A binder for this site on the TATA-box-binding protein of a Euryarchaeota archaeon must cover a chemically mixed surface. Its strands carry nonpolar side chains among acids and arginines, with largely polar loops alongside. The problem is to shield the nonpolar groups from water without stranding a charge or forcing like charges together.

The target sequence is: MSDEGLKSENGEMLAEFSLGKAVLLELANERFNDINLDNNINALRIDAKRHECRIILFSNGKGIVLGQKSRKVIELAVSYWKNLLEKEGTLA

The starting binder is a nanobody with the sequence: EVQLQESGGGLVQAGGSLRLSCAASGSSISNYDAGWYRQAPGKQREVVAVISYDGSTYYVDSVKGRFTISRDNAKNTVYLQMNSLKPEDTAVYYCNVWKYYGKITSEWGKGTLVTVSS

This is the structural model for those sequences.
């Protein structure tokens, strides 16, 4: 995880990331209440409540994190969701 | 319930500029994230720009430095300023807003066509 985010005036930043694996979008949507599949953009919208941020995750495994102020917390959020998605067999 | 209406699309020559507007009605979108997406013929809809409710922005690499997403919460409107337009920018542009409230709430506009001629 090495993406740079742009800070907002509240100190929040938007960060890019890659899981390095494709995402089985329909399966992930079925497994997680905090996930909503948007077929219009082939992406998941994730309410990452634990880390107080929001994630858009595309089928190719790339994504963006919105609404977090700390790069360290962003990295934890991505790692947390990567592990959950792997555990449920939703990464290819 | 939020309804979205895009405007500002049209025909423009390469190098030109357009400003797209996405007017929301029904409810305030001040606590929604918003974005602009585009779909060229035969392609899937792709992200162009995103703006969070607190104002932070994201742009896909192909538009960085040329496009600017902004919002005016007093007018309940999201904008996309498109400068230095290229034929490759030709697409239908869609506005989308979303927020979390128990579950994800998401609304899409109907789209506005942008055609960039060489």

Residues are numbered sequentially along each chain, not by an antibody scheme. All structures and outcomes here are computed predictions, not measurements.

The first design changes serine 56 to alanine and tyrosine 58 to leucine in the binder's CDR2 loop. Ser56 rests against the target's Ser8, and Tyr58 against its Leu14, Glu16 and Ile64. This variant is predicted to perform better than the starting binder and becomes the running best. Ala56 now also reaches the target's Lys7, Met13 and Leu14, while Leu58 adds its Ala15. Nonpolar side chains plausibly suit this patch, though neither replacement can be credited alone.

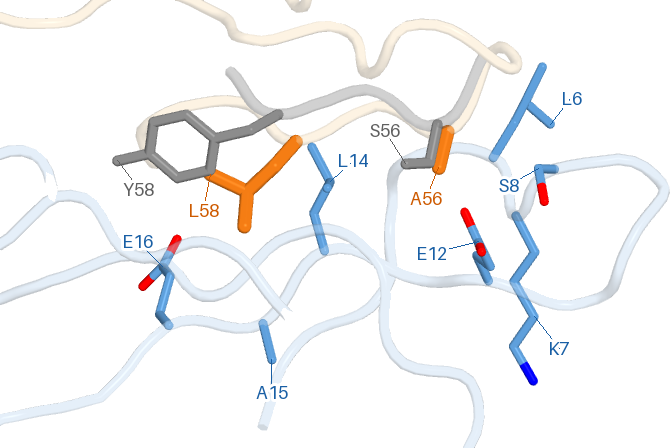
Serine 56 to alanine and tyrosine 58 to leucine near the target's Ser8, Leu14 and Glu16, with old side chains gray, new ones orange and target residues blue. Here and below, any dashes link polar atoms that lie close in one sampled model; the description keeps to bonds found in a majority of the models.

The next design changes binder leucine 58 to isoleucine, where the leucine lies against the target's Leu14, Ala15, Glu16 and Ile64. With this replacement, the binder is expected to underperform the running best. Isoleucine keeps the same partners, but binder Ala56 loses the target's Lys7 and Ser8. Branching close to the backbone may disturb the neighboring fit.

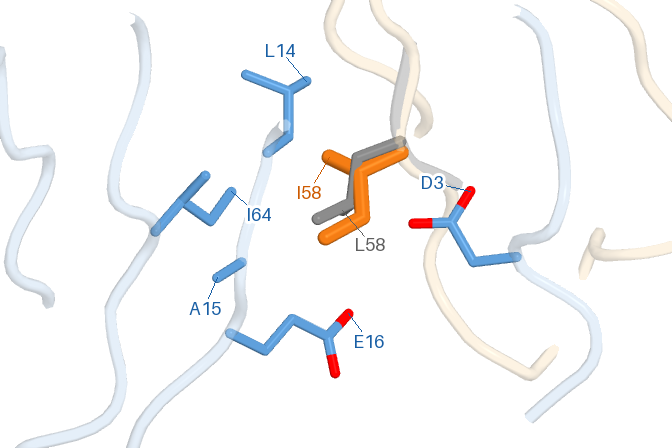
Leucine 58 to isoleucine beside the target's Leu14, Ala15, Glu16 and Ile64.

In the binder's CDR3 loop, tryptophan 98 to tyrosine replaces a ring that touches the target's Arg45 and Ile56. Computationally, this binder compares favorably with the running best and takes its place. Tyr98 retains only the target's Arg45, whose flat, charged end can lie against either ring. The contacts, which mainly show losses, do not explain the gain.

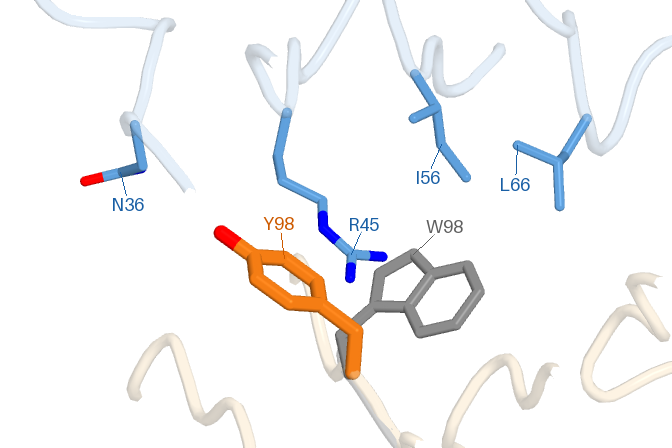
Tryptophan 98 to tyrosine near the target's Arg45, Ile56 and Leu66.

Also in CDR3, isoleucine 104 to leucine alters a side chain that only grazes the target's Asn36. The replacement greatly reduces predicted affinity and is dropped. Leucine sits more fully against that asparagine, and binder Trp108 gains a hydrogen bond to the target's Asp38, so the contacts give no reason for the loss.

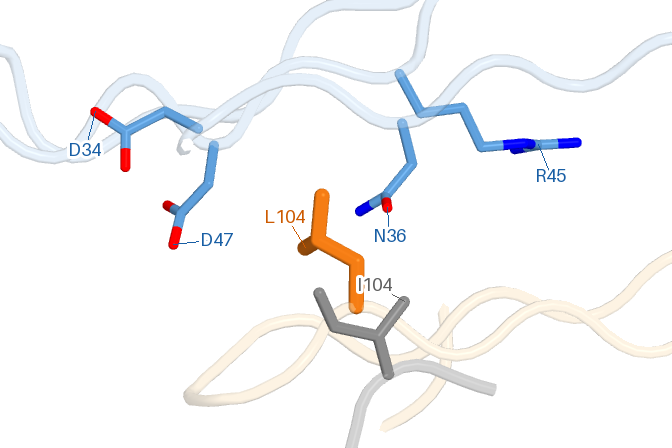
Isoleucine 104 to leucine near the target's Asn36 and Arg45.

Binder tyrosine 101 to leucine removes a side chain that leans on the target's Arg54 and hydrogen-bonds to it. Predicted binding moves sharply downward from the running best. Leucine finds no lasting partner, and binder Thr57 and Tyr100 lose hydrogen bonds to the target's backbone. The tyrosine may help hold the loop in a shape that seats the whole binder.

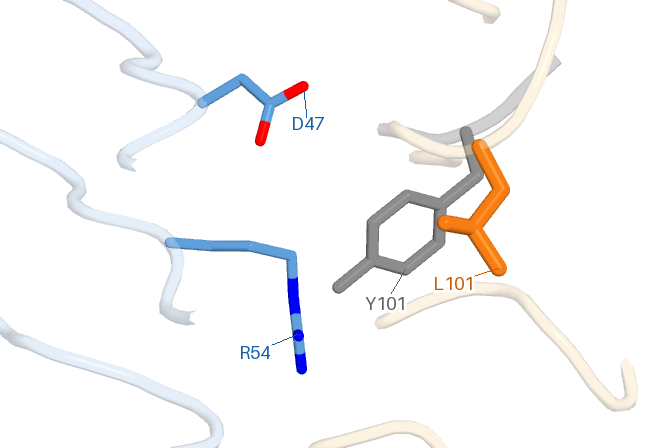
Tyrosine 101 to leucine near the target's Asp47 and Arg54.

In CDR2, aspartate 54 to arginine reverses a negative charge lying against the target's Glu12, itself negative. This variant is predicted to perform better and becomes the running best. The new arginine merely brushes the target's Ser8, Asn10 and Glu12, but binder Ser52 now hydrogen-bonds to that glutamate and Ala56 settles against it. Relief of repulsion is the likely benefit, since no salt bridge appears.

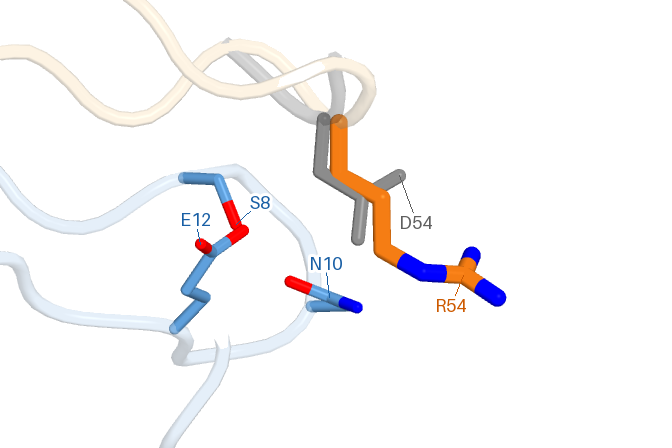
Aspartate 54 to arginine beside the target's Ser8, Asn10 and Glu12.

Binder tyrosine 100 to phenylalanine takes the hydroxyl from a ring touching the target's Arg45, Ile46, Asp47 and Arg54. This binder is expected to track the running best closely and is not kept. Phenylalanine holds these contacts except the target's Arg45, suggesting that the hydroxyl is dispensable. Binder Tyr101 also loses its hydrogen bond to the target's Arg54, so that bond alone is unlikely to explain the tyrosine's value.

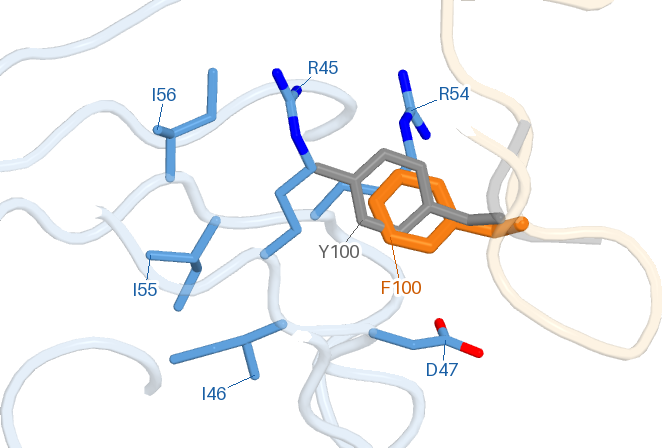
Tyrosine 100 to phenylalanine among the target's Arg45, Ile46, Asp47 and Arg54.

Another design combines serine 52 to glycine, leucine 58 to valine and tyrosine 101 to serine. The old residues respectively hydrogen-bond to the target's Glu12, cover its patch around Leu14 and Ile64, and hydrogen-bond to its Arg54. Computationally, this binder compares very unfavorably with the running best. Gly52 loses the glutamate, Val58 no longer reaches the target's Ala15, and Ser101 makes no stable contact. Each side chain has shrunk, and their shares of the loss cannot be separated.

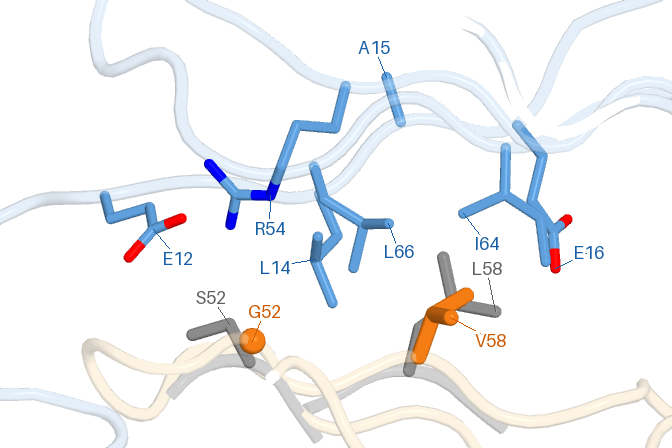
Leucine 58 to valine and serine 52 to glycine near the target's Glu12, Leu14, Arg54 and Ile64.

Binder isoleucine 104 to tyrosine puts a ring where the isoleucine meets the target's Asn36. The replacement is neutral with respect to predicted affinity, and isoleucine stays. Tyrosine touches the same asparagine and nothing new. Since leucine fares so poorly here, side-chain shape may matter more than nonpolar character.

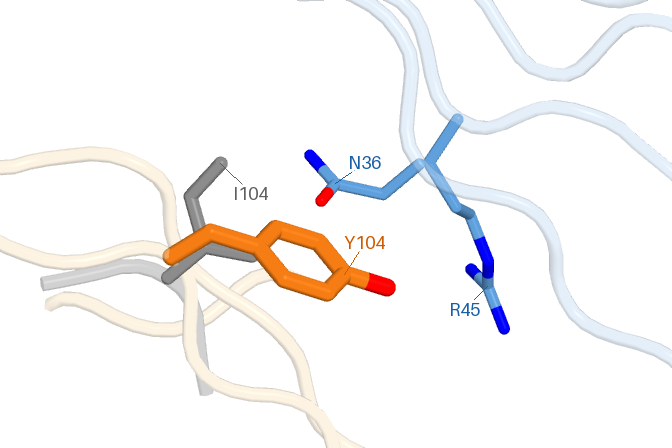
Isoleucine 104 to tyrosine near the target's Asn36 and Arg45.

In CDR2, threonine 57 to aspartate changes a residue whose backbone hydrogen-bonds to that of the target's Leu6. Predicted binding shows no clear shift, and the running best stands. Aspartate gives up that bond and lies against the target's Lys7, so one modest interaction may be offsetting another.

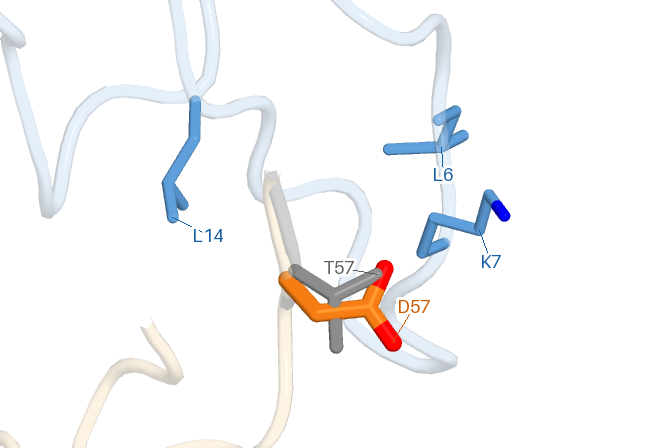
Threonine 57 to aspartate near the target's Leu6 and Lys7.

Binder threonine 57 to serine removes only a methyl group from the same partner of the target's Leu6. This variant is predicted to perform on par with the running best and is not adopted. Serine keeps the backbone pairing and adds a side-chain hydrogen bond to that leucine's backbone. Such a bond may gain little over the bonds to water that it displaces.

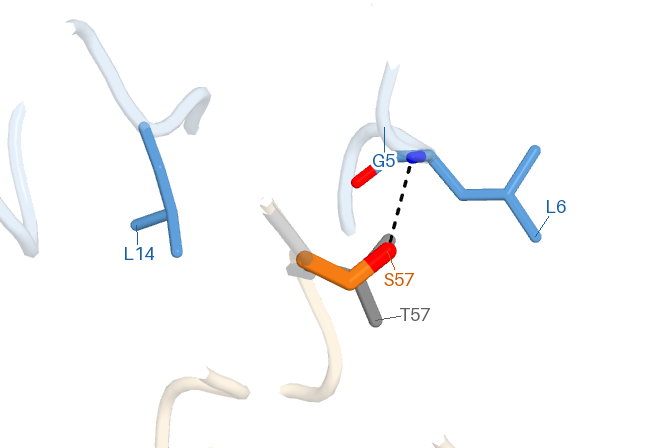
Serine in place of threonine 57, near the target's Gly5 and Leu6.

At the base of CDR3, asparagine 96 to glutamate puts a charge on a residue that hydrogen-bonds to the target's Arg45. With this replacement, the binder is expected to underperform the running best. Glutamate forms a salt bridge with the arginine but also lies close to the target's Asp38. Repulsion and the cost of stripping water from a charge probably outweigh the attraction.

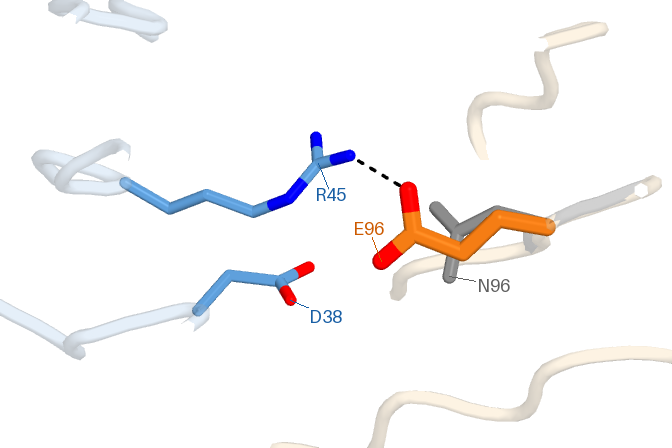
Asparagine 96 to glutamate near the target's Asp38 and Arg45.

The next design pairs alanine 56 to serine with tyrosine 101 to glutamate. The alanine touches the target's Ser8, Glu12 and Leu14, and the tyrosine hydrogen-bonds to its Arg54. Computationally, this binder compares unfavorably with the running best. Ser56 hydrogen-bonds to the target's Ser8 and Glu12 but leaves its Leu14, while Glu101 forms no lasting contact despite the nearby arginine. Either change could be responsible.

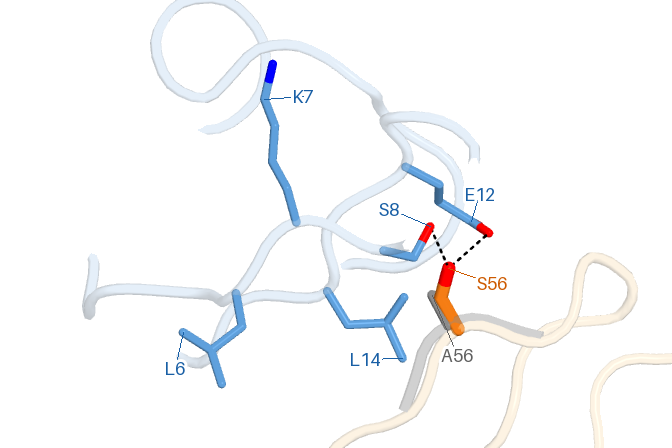
Alanine 56 to serine near the target's Ser8, Glu12 and Leu14.

Tyrosine 98 to tryptophan and tyrosine 100 to phenylalanine come together in CDR3. Both tyrosines touch the target's Arg45, and Tyr100 also meets its Ile46, Asp47 and Arg54. The pair is neutral with respect to predicted affinity and is not kept. Trp98 extends to the target's Ile56 and Leu66, while Phe100 keeps the tyrosine's partners. Covering more nonpolar surface is apparently not enough by itself.

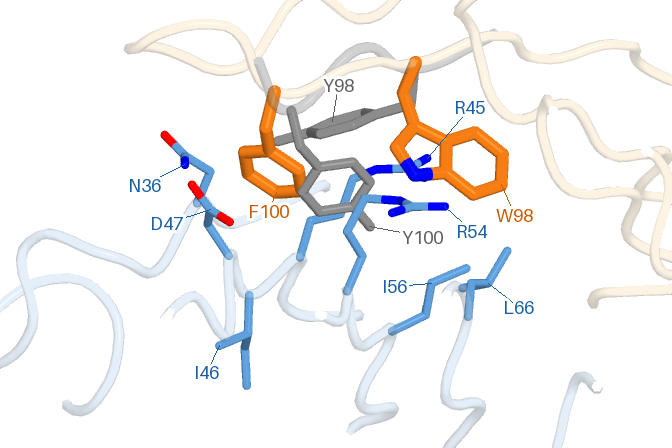
Tyrosine 98 to tryptophan and tyrosine 100 to phenylalanine near the target's Arg45, Asp47, Ile56 and Leu66.

A related design combines tyrosine 98 to tryptophan, tyrosine 100 to histidine and isoleucine 104 to tyrosine. The old residues touch, in order, the target's Arg45, its stretch from Arg45 to Asp47 along with Arg54, and its Asn36. Predicted binding moves upward, making this the running best. Trp98 reaches the target's Ile56 and Leu66, His100 keeps the old partners, and Tyr104 adds the target's Arg45, which all three rings now touch. Histidine's small polar ring may suit its charged neighbors, but it is never tried alone, so the gain belongs to the combination.

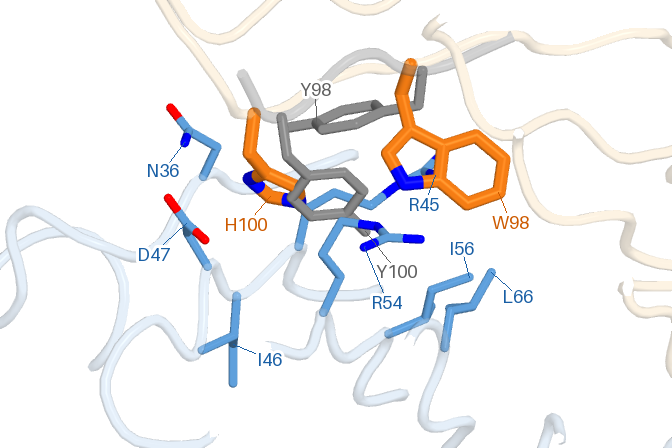
Tyrosine 98 to tryptophan and tyrosine 100 to histidine near the target's Arg45, Asp47, Arg54 and Ile56.

Binder threonine 57 to lysine brings a positive charge to the residue paired with the backbone of the target's Leu6. This variant is predicted to perform on par with the running best, and threonine stays. The pairing survives and lysine adds no contact. With acidic, neutral and basic residues all tolerated, this side chain probably contributes little.

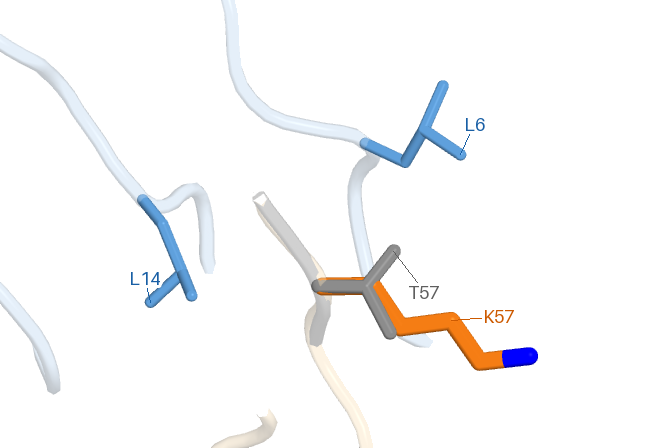
Threonine 57 to lysine near the target's Leu6 and Leu14.

Binder tyrosine 104 to glutamine removes the ring lying against the target's Asn36 and Arg45. With this replacement, the binder is expected to underperform the running best. Glutamine hydrogen-bonds to the asparagine but loses the arginine, and binder His100 slips from the target's Arg45 and Ile46. In this version of the loop, the tyrosine may help support the histidine.

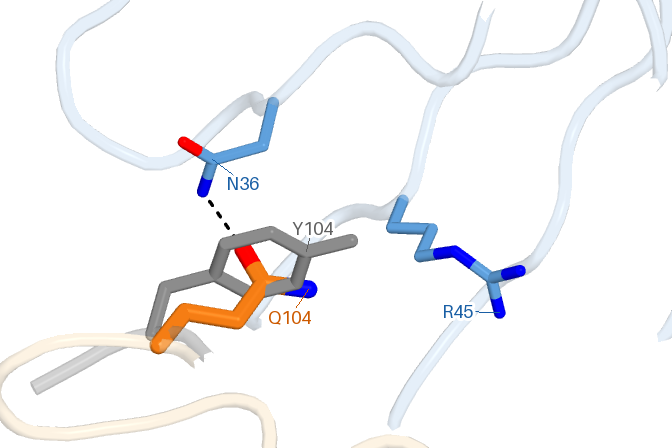
Tyrosine 104 to glutamine near the target's Asn36 and Arg45.

Binder leucine 58 to tyrosine restores the starting residue where leucine covers the target's Leu14, Ala15, Glu16 and Ile64. Computationally, this binder is comparable to the running best, and leucine is retained. Tyrosine trades the target's Ala15 for a hydrogen bond to its Glu16. This hints that Ala56 supplies much of the first design's gain, although the surrounding sequence has since changed.

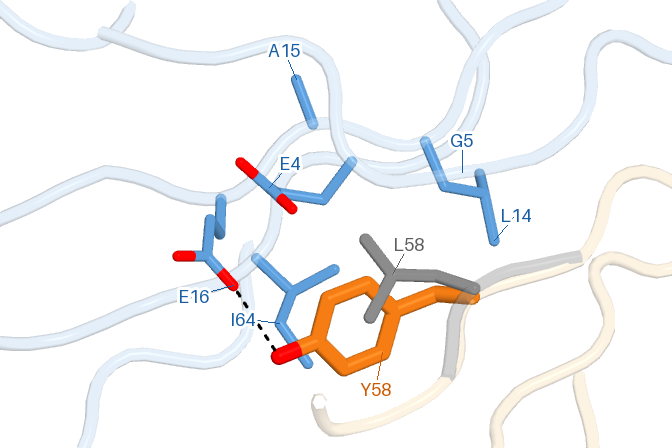
Leucine 58 to tyrosine beside the target's Leu14, Glu16 and Ile64.

Binder tyrosine 104 to aspartate exchanges the ring on the target's Asn36 and Arg45 for a short acid. The replacement reduces predicted affinity and is dropped. Aspartate scarcely reaches the asparagine and forms no salt bridge, while binder His100 loses the target's Arg45, Ile46 and Asp47. As with glutamine, removing the ring seems to loosen the neighboring part of the loop.

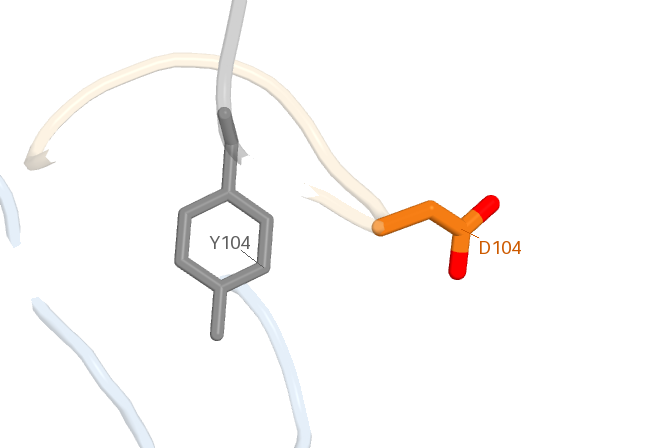
Tyrosine 104 to aspartate, with the old binder laid onto the new pose and no target residue close enough to be drawn.

The best design overall is the one that brings together Trp98, His100 and Tyr104. It differs from the start by aspartate 54 to arginine, serine 56 to alanine, tyrosine 58 to leucine, tyrosine 100 to histidine and isoleucine 104 to tyrosine. It is predicted to bind far better than the starting nanobody, with a confidently modelled interface.

Its sequence is: EVQLQESGGGLVQAGGSLRLSCAASGSSISNYDAGWYRQAPGKQREVVAVISYRGATLYVDSVKGRFTISRDNAKNTVYLQMNSLKPEDTAVYYCNVWKHYGKYTSEWGKGTLVTVSS

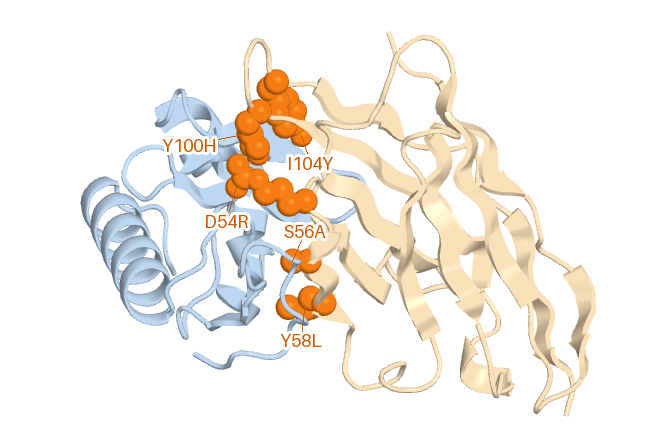
The whole final complex, with the target pale blue, the binder pale orange and side chains that differ from the start as orange spheres.

Against this target, the predictions favor a CDR2 that covers the target's Leu14 and Ile64, with a small alanine at binder position 56 and leucine or tyrosine, rather than isoleucine, at 58. Near the target's Glu12, they favor arginine over an acid at binder position 54, with Ser52 supplying a hydrogen bond. Binder position 57 is permissive.

In CDR3, they favor rings at binder positions 98, 100 and 104 around the target's Arg45, best as tryptophan, histidine and tyrosine together, with a neutral asparagine at 96. Binder Tyr101 is worth keeping, since every design that replaces it fares worse, even though it makes no steady contact in the final model. The rest of the interface rests largely on unvaried binder residues: Asp33 and Tyr53 on the target's Arg54, Val47 on its Phe58, and Tyr37, Arg45 and Trp108 around its Ile41. The predictions disfavor leucine, glutamine and aspartate at binder position 104, and they warn against adding an acid to reach a target arginine when a target acid lies next to it.